Q: The target is the hydrogenase maturation factor HypA from Eubacteriales.

Target sequence: MHELPVVLDIIRVMDEEAEKNKIKKINKISLVIGELSSIIDESVQMYFEVAAKGHPCEGADLVFEHRPAMLRCQSCGKKFPHTRDFQCPDCGGDSILIKGTGREFYILSFDGQ

Starting antibody Fv, numbered sequentially along each chain: VH: EVQLVESGAEVKKPGSSVKVSCKASGYTDDVNIDHWVRQAPGQGLEWMGGILPGLGDTYYAQKFQGRVTITADESTSTAYMELSSLRSEDTAVYYCARMRFFPAFVIGVWGQGTTVTVSS VL: QSALTQPASVSGSLGQSVTISCTGTSSDIERLFYVSWYQQHPGKAPNLMIYEDKRASGVSNRFSGSKSGNTASLTISGLQAEDEADYYCSSTTFSDFYVFGGGTKLTVL

The two are predicted to dock like this:
């Protein structure tokens, strides 16, 4: 996944929200990024600075909330953040990835005036 | 407004390479992506790739990955597309096109097109 | 095959309206965004007509664009002879960055 298309989509959504809510300037955008998304914060920041010029969100602070992929133990059912060895911290059993976790990318919130 | 002027037509043999240039002239403005799009005779538009000159980042369609190289020289306002290992099916008109970032991300300016003919 | 599907041809009579569709056909393009429409007359480079639901500068108000779900549409009302051309949609994608539809030849009868 390329960070530039993601940034363009963020700017598109912020343009729509600014128009809908009659906001002239977006000051802050909070983003959720799953650890499996392969999206790099620094790349998003770099492309955003370039691509947002002229838009209501130009110069907005980007805040990144990272979320782990989640595992579930096949023996005891415990849910816990992804580890390299996939071992349950309670019982040592093997664990599997909870489908849908770790691949998130979305706008959590924004503020502006 | 910016105009894009491409290099002249090329006739090439199979297995060779071609490098097409695209020079921006007139008023040069904000950040852009320079895209390359080809059109074989009687066929549709096919996106090949693009470059963000200020950052130097390049993007390639999977079909052309490994055969196409896109570069830019900001000092001359010129972008380049090089296609290697040419085949007869690479015979096409090659357009450069500029995507601006404001008010929306759209290709608003096209070069005149460069005809590349690949034949033995 | 393009990841965006357009009909190969459409036709309409002078003064009538036509609609050209553009539909995502790949799981990598679940959602169309930044959809644009280009007009191309024979022997010339394409020209931007519509981006999202807005007209490019200088484009007649007879041209309009819309999107619903995974399908974008270009509508041309009050057809004129000069509207006879090829029309291409395009979209930003997360996998290949950018893609064009296969194109639609509009014939004005």
């Amino acid at each position: 996944m390329h960070e530039l298309p993601v940034v363009l989509d963020i700017i598109r959504v912020m343009d729509e929200e600014a128009e809908k809510n009659k906001i002239k300037k977006i000051n802050k955008i909070s983003l959720v990024i799953g650890e499996l998304s392969s999206i790099i914060d620094e790349s998003v920041q770099m492309y955003f600075e370039v691509a947002a010029k002229g838009h209501p969100c130009e110069g907005a602070d980007l805040v990144f909330e990272h979320r782990p992929a989640m595992l579930r133990c096949q023996s005891c059912g415990k849910k816990f953040p992804h580890t390299r060895d996939f071992q349950c911290p309670d019982c040592g059993g093997d664990s599997i990835l909870i489908k849908g976790t770790g691949r998130e990318f979305y706008i959590l919130s924004f503020d502006g005036q | 407004e910016v105009q894009l002027v491409e290099s002249g037509a090329e006739v090439k043999k199979p297995g060779s390479s071609v490098k097409v240039s695209c020079k921006a002239s007139g008023y040069t403005d904000d950040v852009n992506i320079d895209h390359w799009v080809r059109q074989a005779p009687g066929q549709g538009l096919e996106w090949m790739g693009g470059i963000l000159p200020g950052l130097g980042d390049t993007y390639y369609a999977q079909k052309f990955q490994g055969r196409v190289t896109i570069t830019a020289d900001e000092s001359t306002s010129t972008a380049y597309m090089e296609l290697s290992s040419l085949r007869s099916e690479d015979t096409a008109v090659y357009y450069c096109a500029r995507m601006r970032f404001f008010p929306a991300f759209v290709i608003g300016v096209w070069g005149q097109g460069t005809t590349v003919t690949v034949s033995s | 095959q393009s990841a965006l599907t357009q009909p190969a041809s459409v036709s309409g009579s002078l003064g009538q309206s036509v609609t050209i569709s553009c539909t995502g056909t790949s799981s990598d393009i679940e959602r169309l965004f930044y959809v644009s429409w280009y007009q191309q007359h024979p022997g010339k480079a394409p020209n931007l007509m519509i981006y999202e639901d807005k007209r490019a500068s200088g484009v007649s108000n007879r041209f309009s664009g819309s999107k619903s779900g995974n399908t974008a549409s270009l509508t041309i009302s009050g057809l004129q002879a000069e509207d006879e051309a090829d029309y291409y949609c395009s979209s930003t994608t997360f996998s290949d960055f950018y893609v064009f539809g296969g194109g639609t030849k509009l014939t004005v009868l």

A: All structures and binding effects here are computational predictions, with no experimental measurements behind them.

Q: What do heavy-chain V to P at position 31 and F to P at position 102 do?

A: They are predicted to weaken binding greatly. In the starting design, heavy-chain V31 in CDR-H1 rests against target V50, and F102 in CDR-H3 against target G54 and H55. The variant cannot be placed reliably on the target. Proline restricts the backbone and may distort either loop.

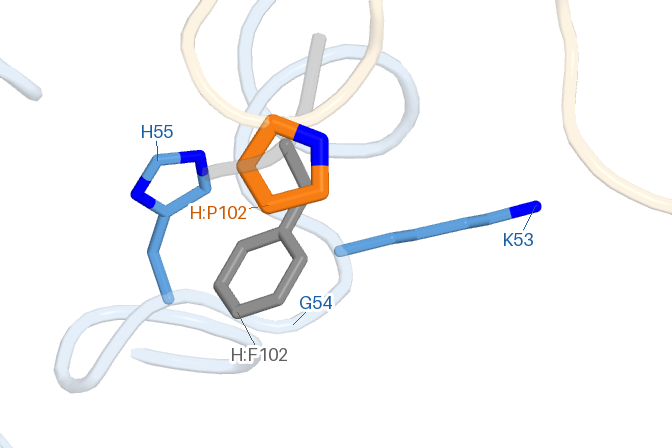
Heavy-chain F to P at position 102, overlaid on the earlier pose near target K53, G54 and H55, with the old side chain gray, the new orange and the target blue. Only one of the repeated predictions is pictured each time, with dashes for its possible hydrogen bonds; only those that persist from model to model count as bonds in the text.

Q: And heavy-chain F to T at position 101 with light-chain F to L at position 97?

A: This variant is a poorer predicted binder. Heavy-chain T101 keeps the backbone hydrogen bond to target H55 but loses the ring's packing against V50 and A51. In CDR-L3, light-chain L97 reaches target L4 but no longer P5. Both smaller side chains cover less nonpolar surface, which may explain the decline.

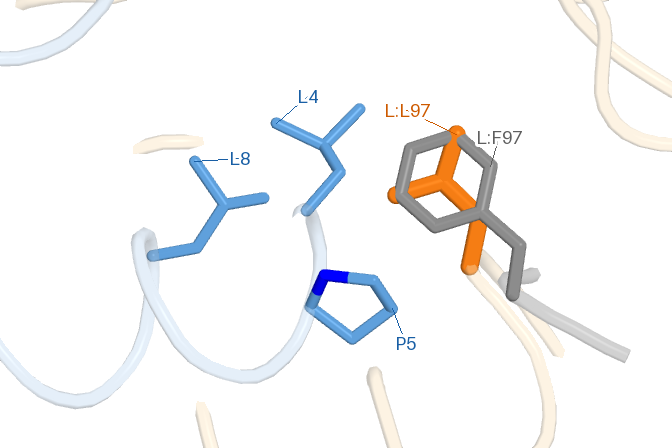
Light-chain F to L at position 97, beside target L4, P5 and L8.

Q: What about light-chain F to I at position 33 and Y to I at position 34?

A: The modelled interface improves, and this variant becomes the incumbent, the design that edits now build on. In CDR-L1, position 33 keeps target D9 and gives up R12, while position 34 still meets target L8 and R12. Heavy-chain F101 gains target L8 and heavy-chain F105 gains H55, although light-chain T92 leaves P5. Removing bulky rings may let CDR-H3 settle closer.

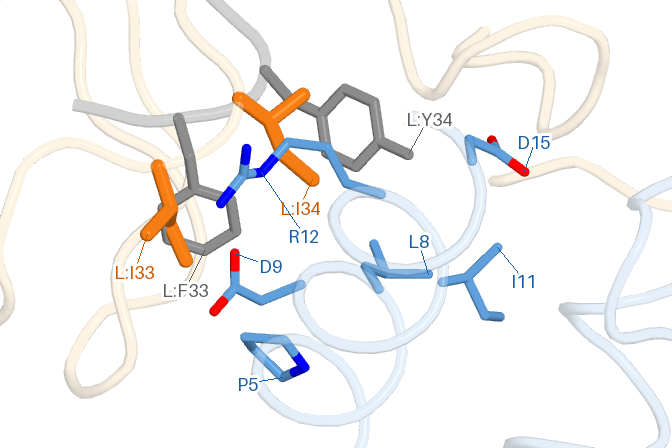
Light-chain F to I at position 33 and Y to I at position 34, near target L8, D9 and R12.

Q: How do heavy-chain F to W at position 101 and F to L at position 105 fare?

A: They are predicted to be very damaging. In the incumbent, these phenylalanines together cover target L8, I11, A51 and H55. The variant has no dependable bound model, so a shape mismatch from enlarging one and shrinking the other is only an inference.

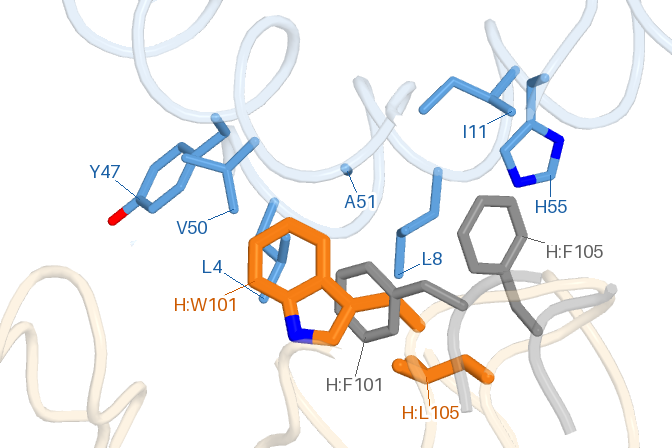
Heavy-chain F to W at position 101 and F to L at position 105, near target L8, I11, A51 and H55.

Q: What does light-chain T to L at position 92 do?

A: It is predicted to strengthen binding and is carried forward. This CDR-L3 threonine has no stable target contact, whereas leucine reaches target L8, plausibly because it is longer and nonpolar. Nearby, light-chain S95 gains a backbone hydrogen bond to target H2, and light-chain F97 trades target L8 for H2. A close approach between two positive charges, light-chain K67 and target R12, also disappears.

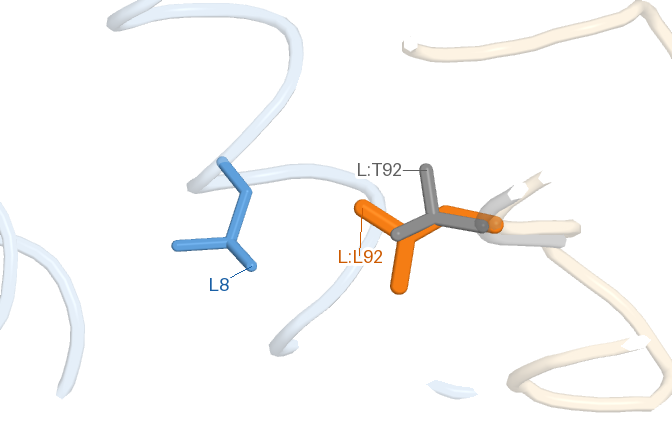
Light-chain T to L at position 92, beside target L8.

Q: And light-chain I to Y at position 34?

A: The modelled interface deteriorates, so isoleucine stays. Both residues lie against target R12, but with tyrosine, light-chain R31 and K67 come near that arginine, and light-chain F97 loses target H2. The cost may therefore be indirect, partly through charge repulsion.

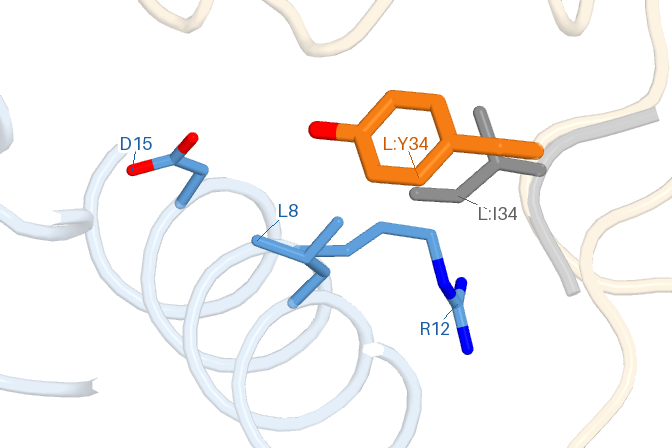
Light-chain I to Y at position 34, with target L8, R12 and D15.

Q: What comes of heavy-chain F to Y at position 105 with light-chain F to P at position 97?

A: The result is a far poorer predicted binder. Heavy-chain Y105 retains target L8 but loses I11 and H55, perhaps because its hydroxyl suits this largely nonpolar patch badly. Light-chain P97 only grazes target P5, where phenylalanine covers H2, L4 and P5. The backbone hydrogen bonds from CDR-L3 to target H2 also vanish.

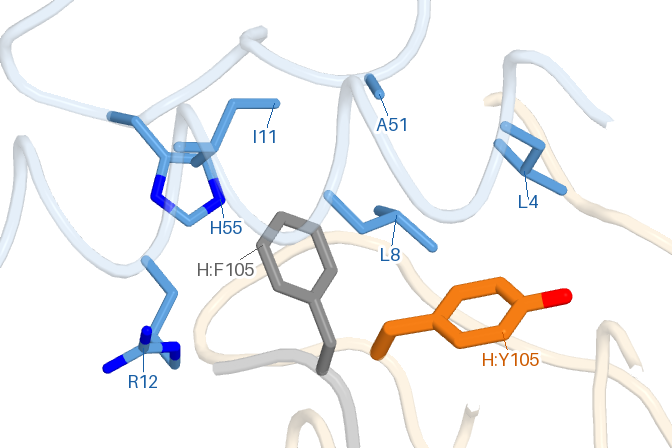
Heavy-chain F to Y at position 105, among target L8, I11 and H55.

Q: Suppose heavy-chain F to P at position 102 joins light-chain I to Y at position 34 and F to I at position 97?

A: Predicted binding weakens sharply. Heavy-chain P102 gives up close packing on target G54 and H55, and its neighbour F101 loses the backbone hydrogen bond to H55, suggesting a disturbed loop. Light-chain Y34 still meets target R12, while light-chain I97 keeps target L4 and P5 but misses H2.

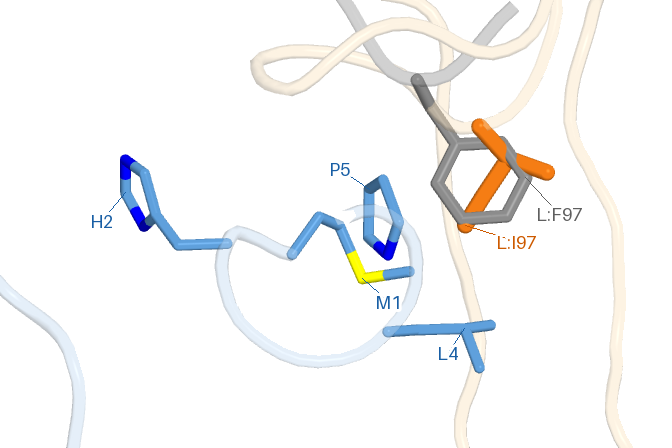
Light-chain F to I at position 97, near target M1, H2, L4 and P5.

Q: What about heavy-chain D to T at position 57, F to W at position 102 and F to H at position 105?

A: Together they are predicted to be highly damaging. In CDR-H2, T57 lacks the aspartate's hydrogen bond to target Y47. Heavy-chain W102 preserves contact with target G54 and H55, while the more polar heavy-chain H105 keeps target L8 and I11 but loses H55. No single edit can be blamed.

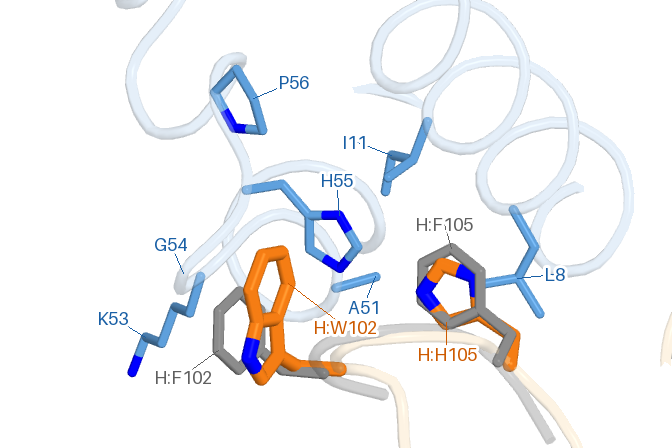
Heavy-chain F to H at position 105 and F to W at position 102, with target L8, I11, G54 and H55.

Q: And heavy-chain F to G at position 101 and P to A at position 103, plus light-chain F to L at position 97?

A: The modelled interface deteriorates severely, leaving no trustworthy placement. Glycine removes the ring that covers target L8 and A51, and leucine replaces the one on target H2, L4 and P5. Heavy-chain P103 hardly meets the target, but losing proline while adding glycine could loosen CDR-H3.

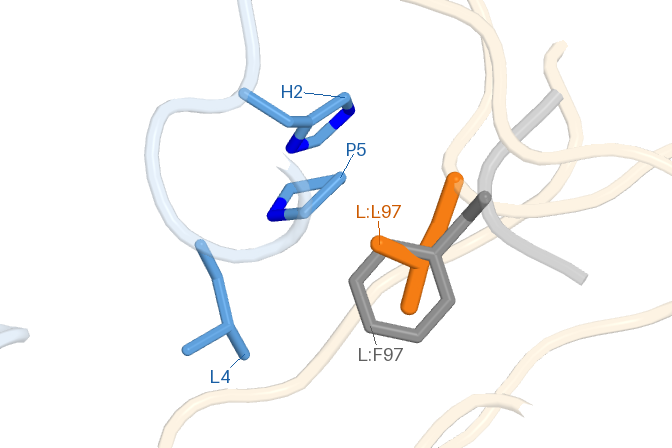
Light-chain F to L at position 97, beside target H2, L4 and P5.

Q: What happens with heavy-chain G to V at position 54 and G to D at position 56, plus light-chain T to I at position 93?

A: The combination is predicted to be advantageous, and all three edits enter the incumbent. Neither CDR-H2 glycine has a stable target contact; V54 just brushes target V50, and D56 finds no steady partner. Light-chain position 93 skims target P5 either way. Packing elsewhere shifts, with light-chain I33 gaining target V6, light-chain L92 moving from L8 to P5, and light-chain F94 from P5 to H2. These contacts do not clearly explain the gain.

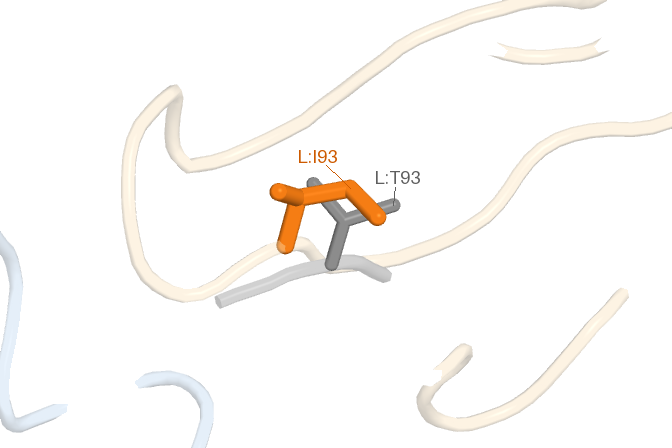
Light-chain T to I at position 93, with no target residue close enough to draw.

Q: How about light-chain E to W at position 52, K to D at position 54 and F to T at position 94?

A: This is a much poorer predicted binder. The edits remove the salt bridge from E52 in CDR-L2 to target R12, and the CDR-L3 ring that covers target M1, H2, V6 and I39. Light-chain K54 has no stable contact to lose. Either loss could matter, but the variant's bound arrangement is too uncertain to tell.

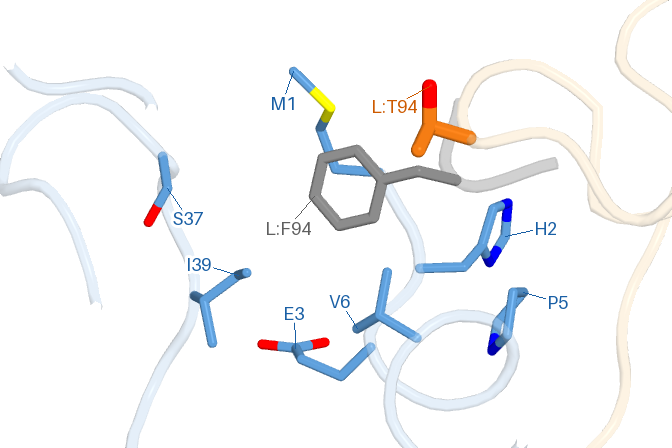
Light-chain F to T at position 94, overlaid on the earlier pose near target M1, H2, V6 and I39.

Q: And heavy-chain D to E at position 30 and P to Y at position 103, with light-chain I to F at position 29?

A: They are predicted to weaken binding substantially. Heavy-chain E30 keeps the negative charge yet loses the salt bridge to target K53, suggesting that length matters. Heavy-chain Y103, like the proline, makes only glancing contact, and neighbouring F102 loses target H55. Light-chain F29 meets target R103 in place of S37 and I39.

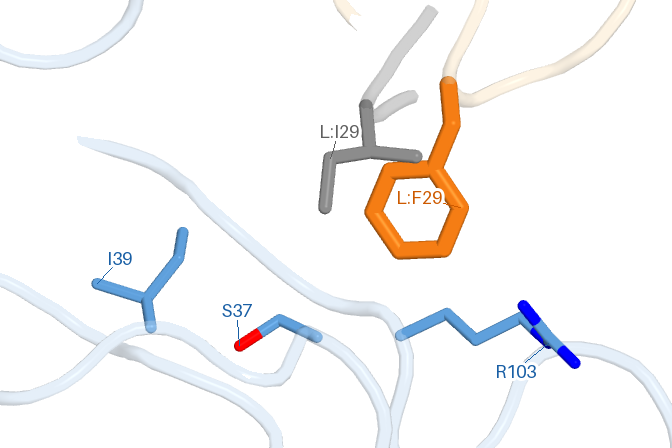
Light-chain I to F at position 29, with target S37, I39 and R103.

Q: What does light-chain I to L at position 93 change?

A: It is predicted to be tolerated, with about the same outcome, so the incumbent stays. Both side chains only skim target P5, which fits a peripheral position accepting similar residues. Light-chain I29 picks up target R103 without evident benefit.

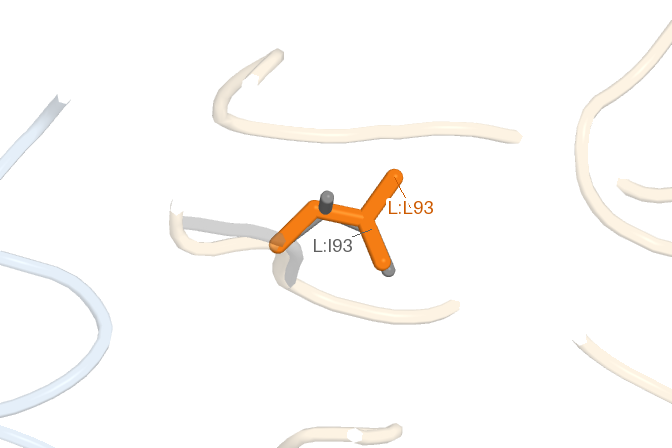
Light-chain I to L at position 93, with no target residue near enough to show.

Q: What of heavy-chain D to M at position 57 and F to M at position 105, with light-chain I to L at position 33?

A: The modelled interface deteriorates. Heavy-chain M57 loses the hydrogen bond to target Y47, although heavy-chain Y59 supplies one. Heavy-chain M105 holds target L8 and I11 but swaps H55 for R12, and light-chain L33 keeps target P5, V6 and D9. Flexible methionine may be an imperfect substitute for either a carboxylate or a flat ring.

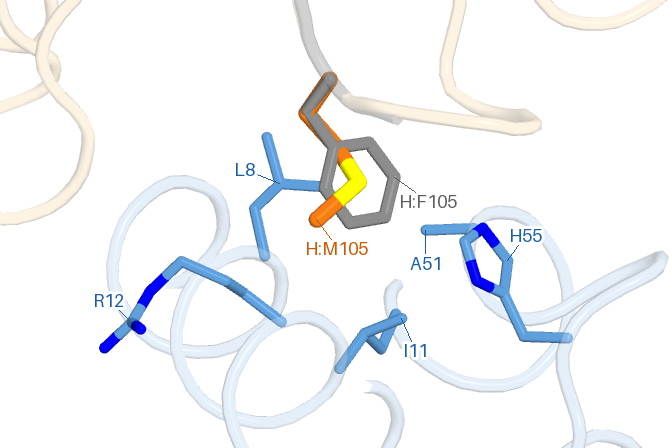
Heavy-chain F to M at position 105, among target L8, I11, R12 and H55.

Q: And heavy-chain P to N at position 103 with light-chain E to Q at position 52?

A: The pair is predicted to be damaging. Neutral light-chain Q52 removes a negative charge near target E16, but also forfeits the salt bridge and packing with R12, which may matter more. Heavy-chain position 103 still only brushes target D15 and H55, while adjacent F102 loses H55.

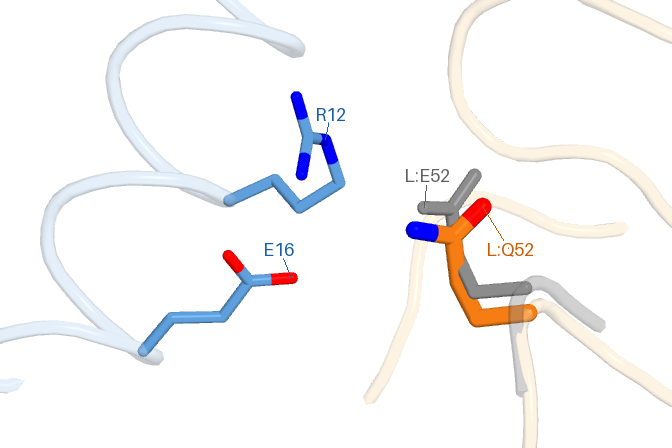
Light-chain E to Q at position 52, beside target R12 and E16.

Q: What about heavy-chain F to W at position 105?

A: This edit alone is predicted to weaken binding greatly. Tryptophan keeps target L8 but loses I11 and H55. Further away, heavy-chain V31 leaves target V50 and light-chain I33 leaves target V6. The larger ring probably cannot seat where phenylalanine does.

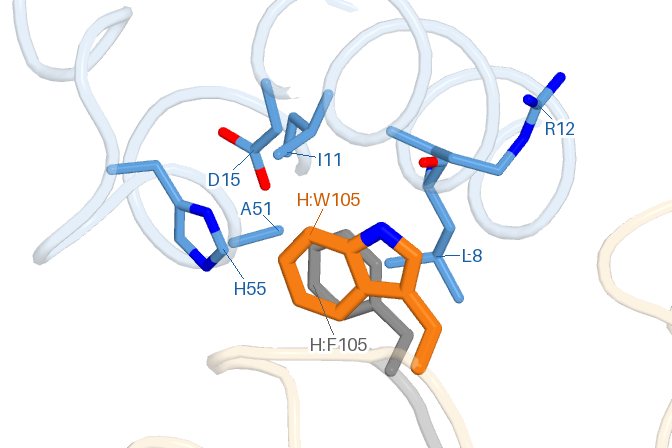
Heavy-chain F to W at position 105, among target L8, I11, A51 and H55.

Q: Which design is best overall?

A: The incumbent, a far better predicted binder than the start, with a confidently modelled interface. It carries heavy-chain V54 and D56, and light-chain I33, I34, L92 and I93.

Its sequence: VH: EVQLVESGAEVKKPGSSVKVSCKASGYTDDVNIDHWVRQAPGQGLEWMGGILPVLDDTYYAQKFQGRVTITADESTSTAYMELSSLRSEDTAVYYCARMRFFPAFVIGVWGQGTTVTVSS VL: QSALTQPASVSGSLGQSVTISCTGTSSDIERLIIVSWYQQHPGKAPNLMIYEDKRASGVSNRFSGSKSGNTASLTISGLQAEDEADYYCSSLIFSDFYVFGGGTKLTVL

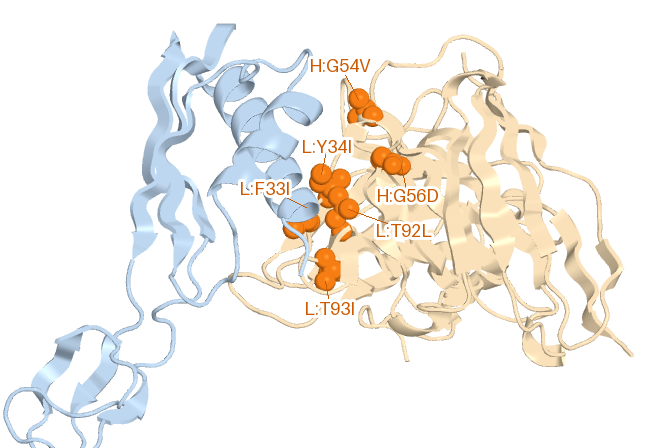
The whole complex, with the target pale blue, the binder pale orange and side chains that differ from the start as orange spheres.

Q: What does this target want from a binder?

A: The predictions favor phenylalanines at heavy-chain positions 101, 102 and 105, covering target L8, I11, A51, G54 and H55, and at light-chain positions 94 and 97, covering the target's N-terminal residues. Beside these rings they favor branched nonpolar side chains, with single edits supporting light-chain I34 against target R12 and light-chain L92 near target P5 and L8.

The favored design also pairs heavy-chain D30 with target K53, light-chain R31 with target D9 and light-chain E52 with target R12. It keeps the hydrogen bond from heavy-chain D57 to target Y47, and backbone hydrogen bonds to target H2 and H55.

The predictions argue most directly against tryptophan at heavy-chain position 105 and tyrosine at light-chain position 34. Replacing the other interface phenylalanines, especially with proline or glycine, and removing salt bridges also look unfavorable, though that evidence comes from combined edits.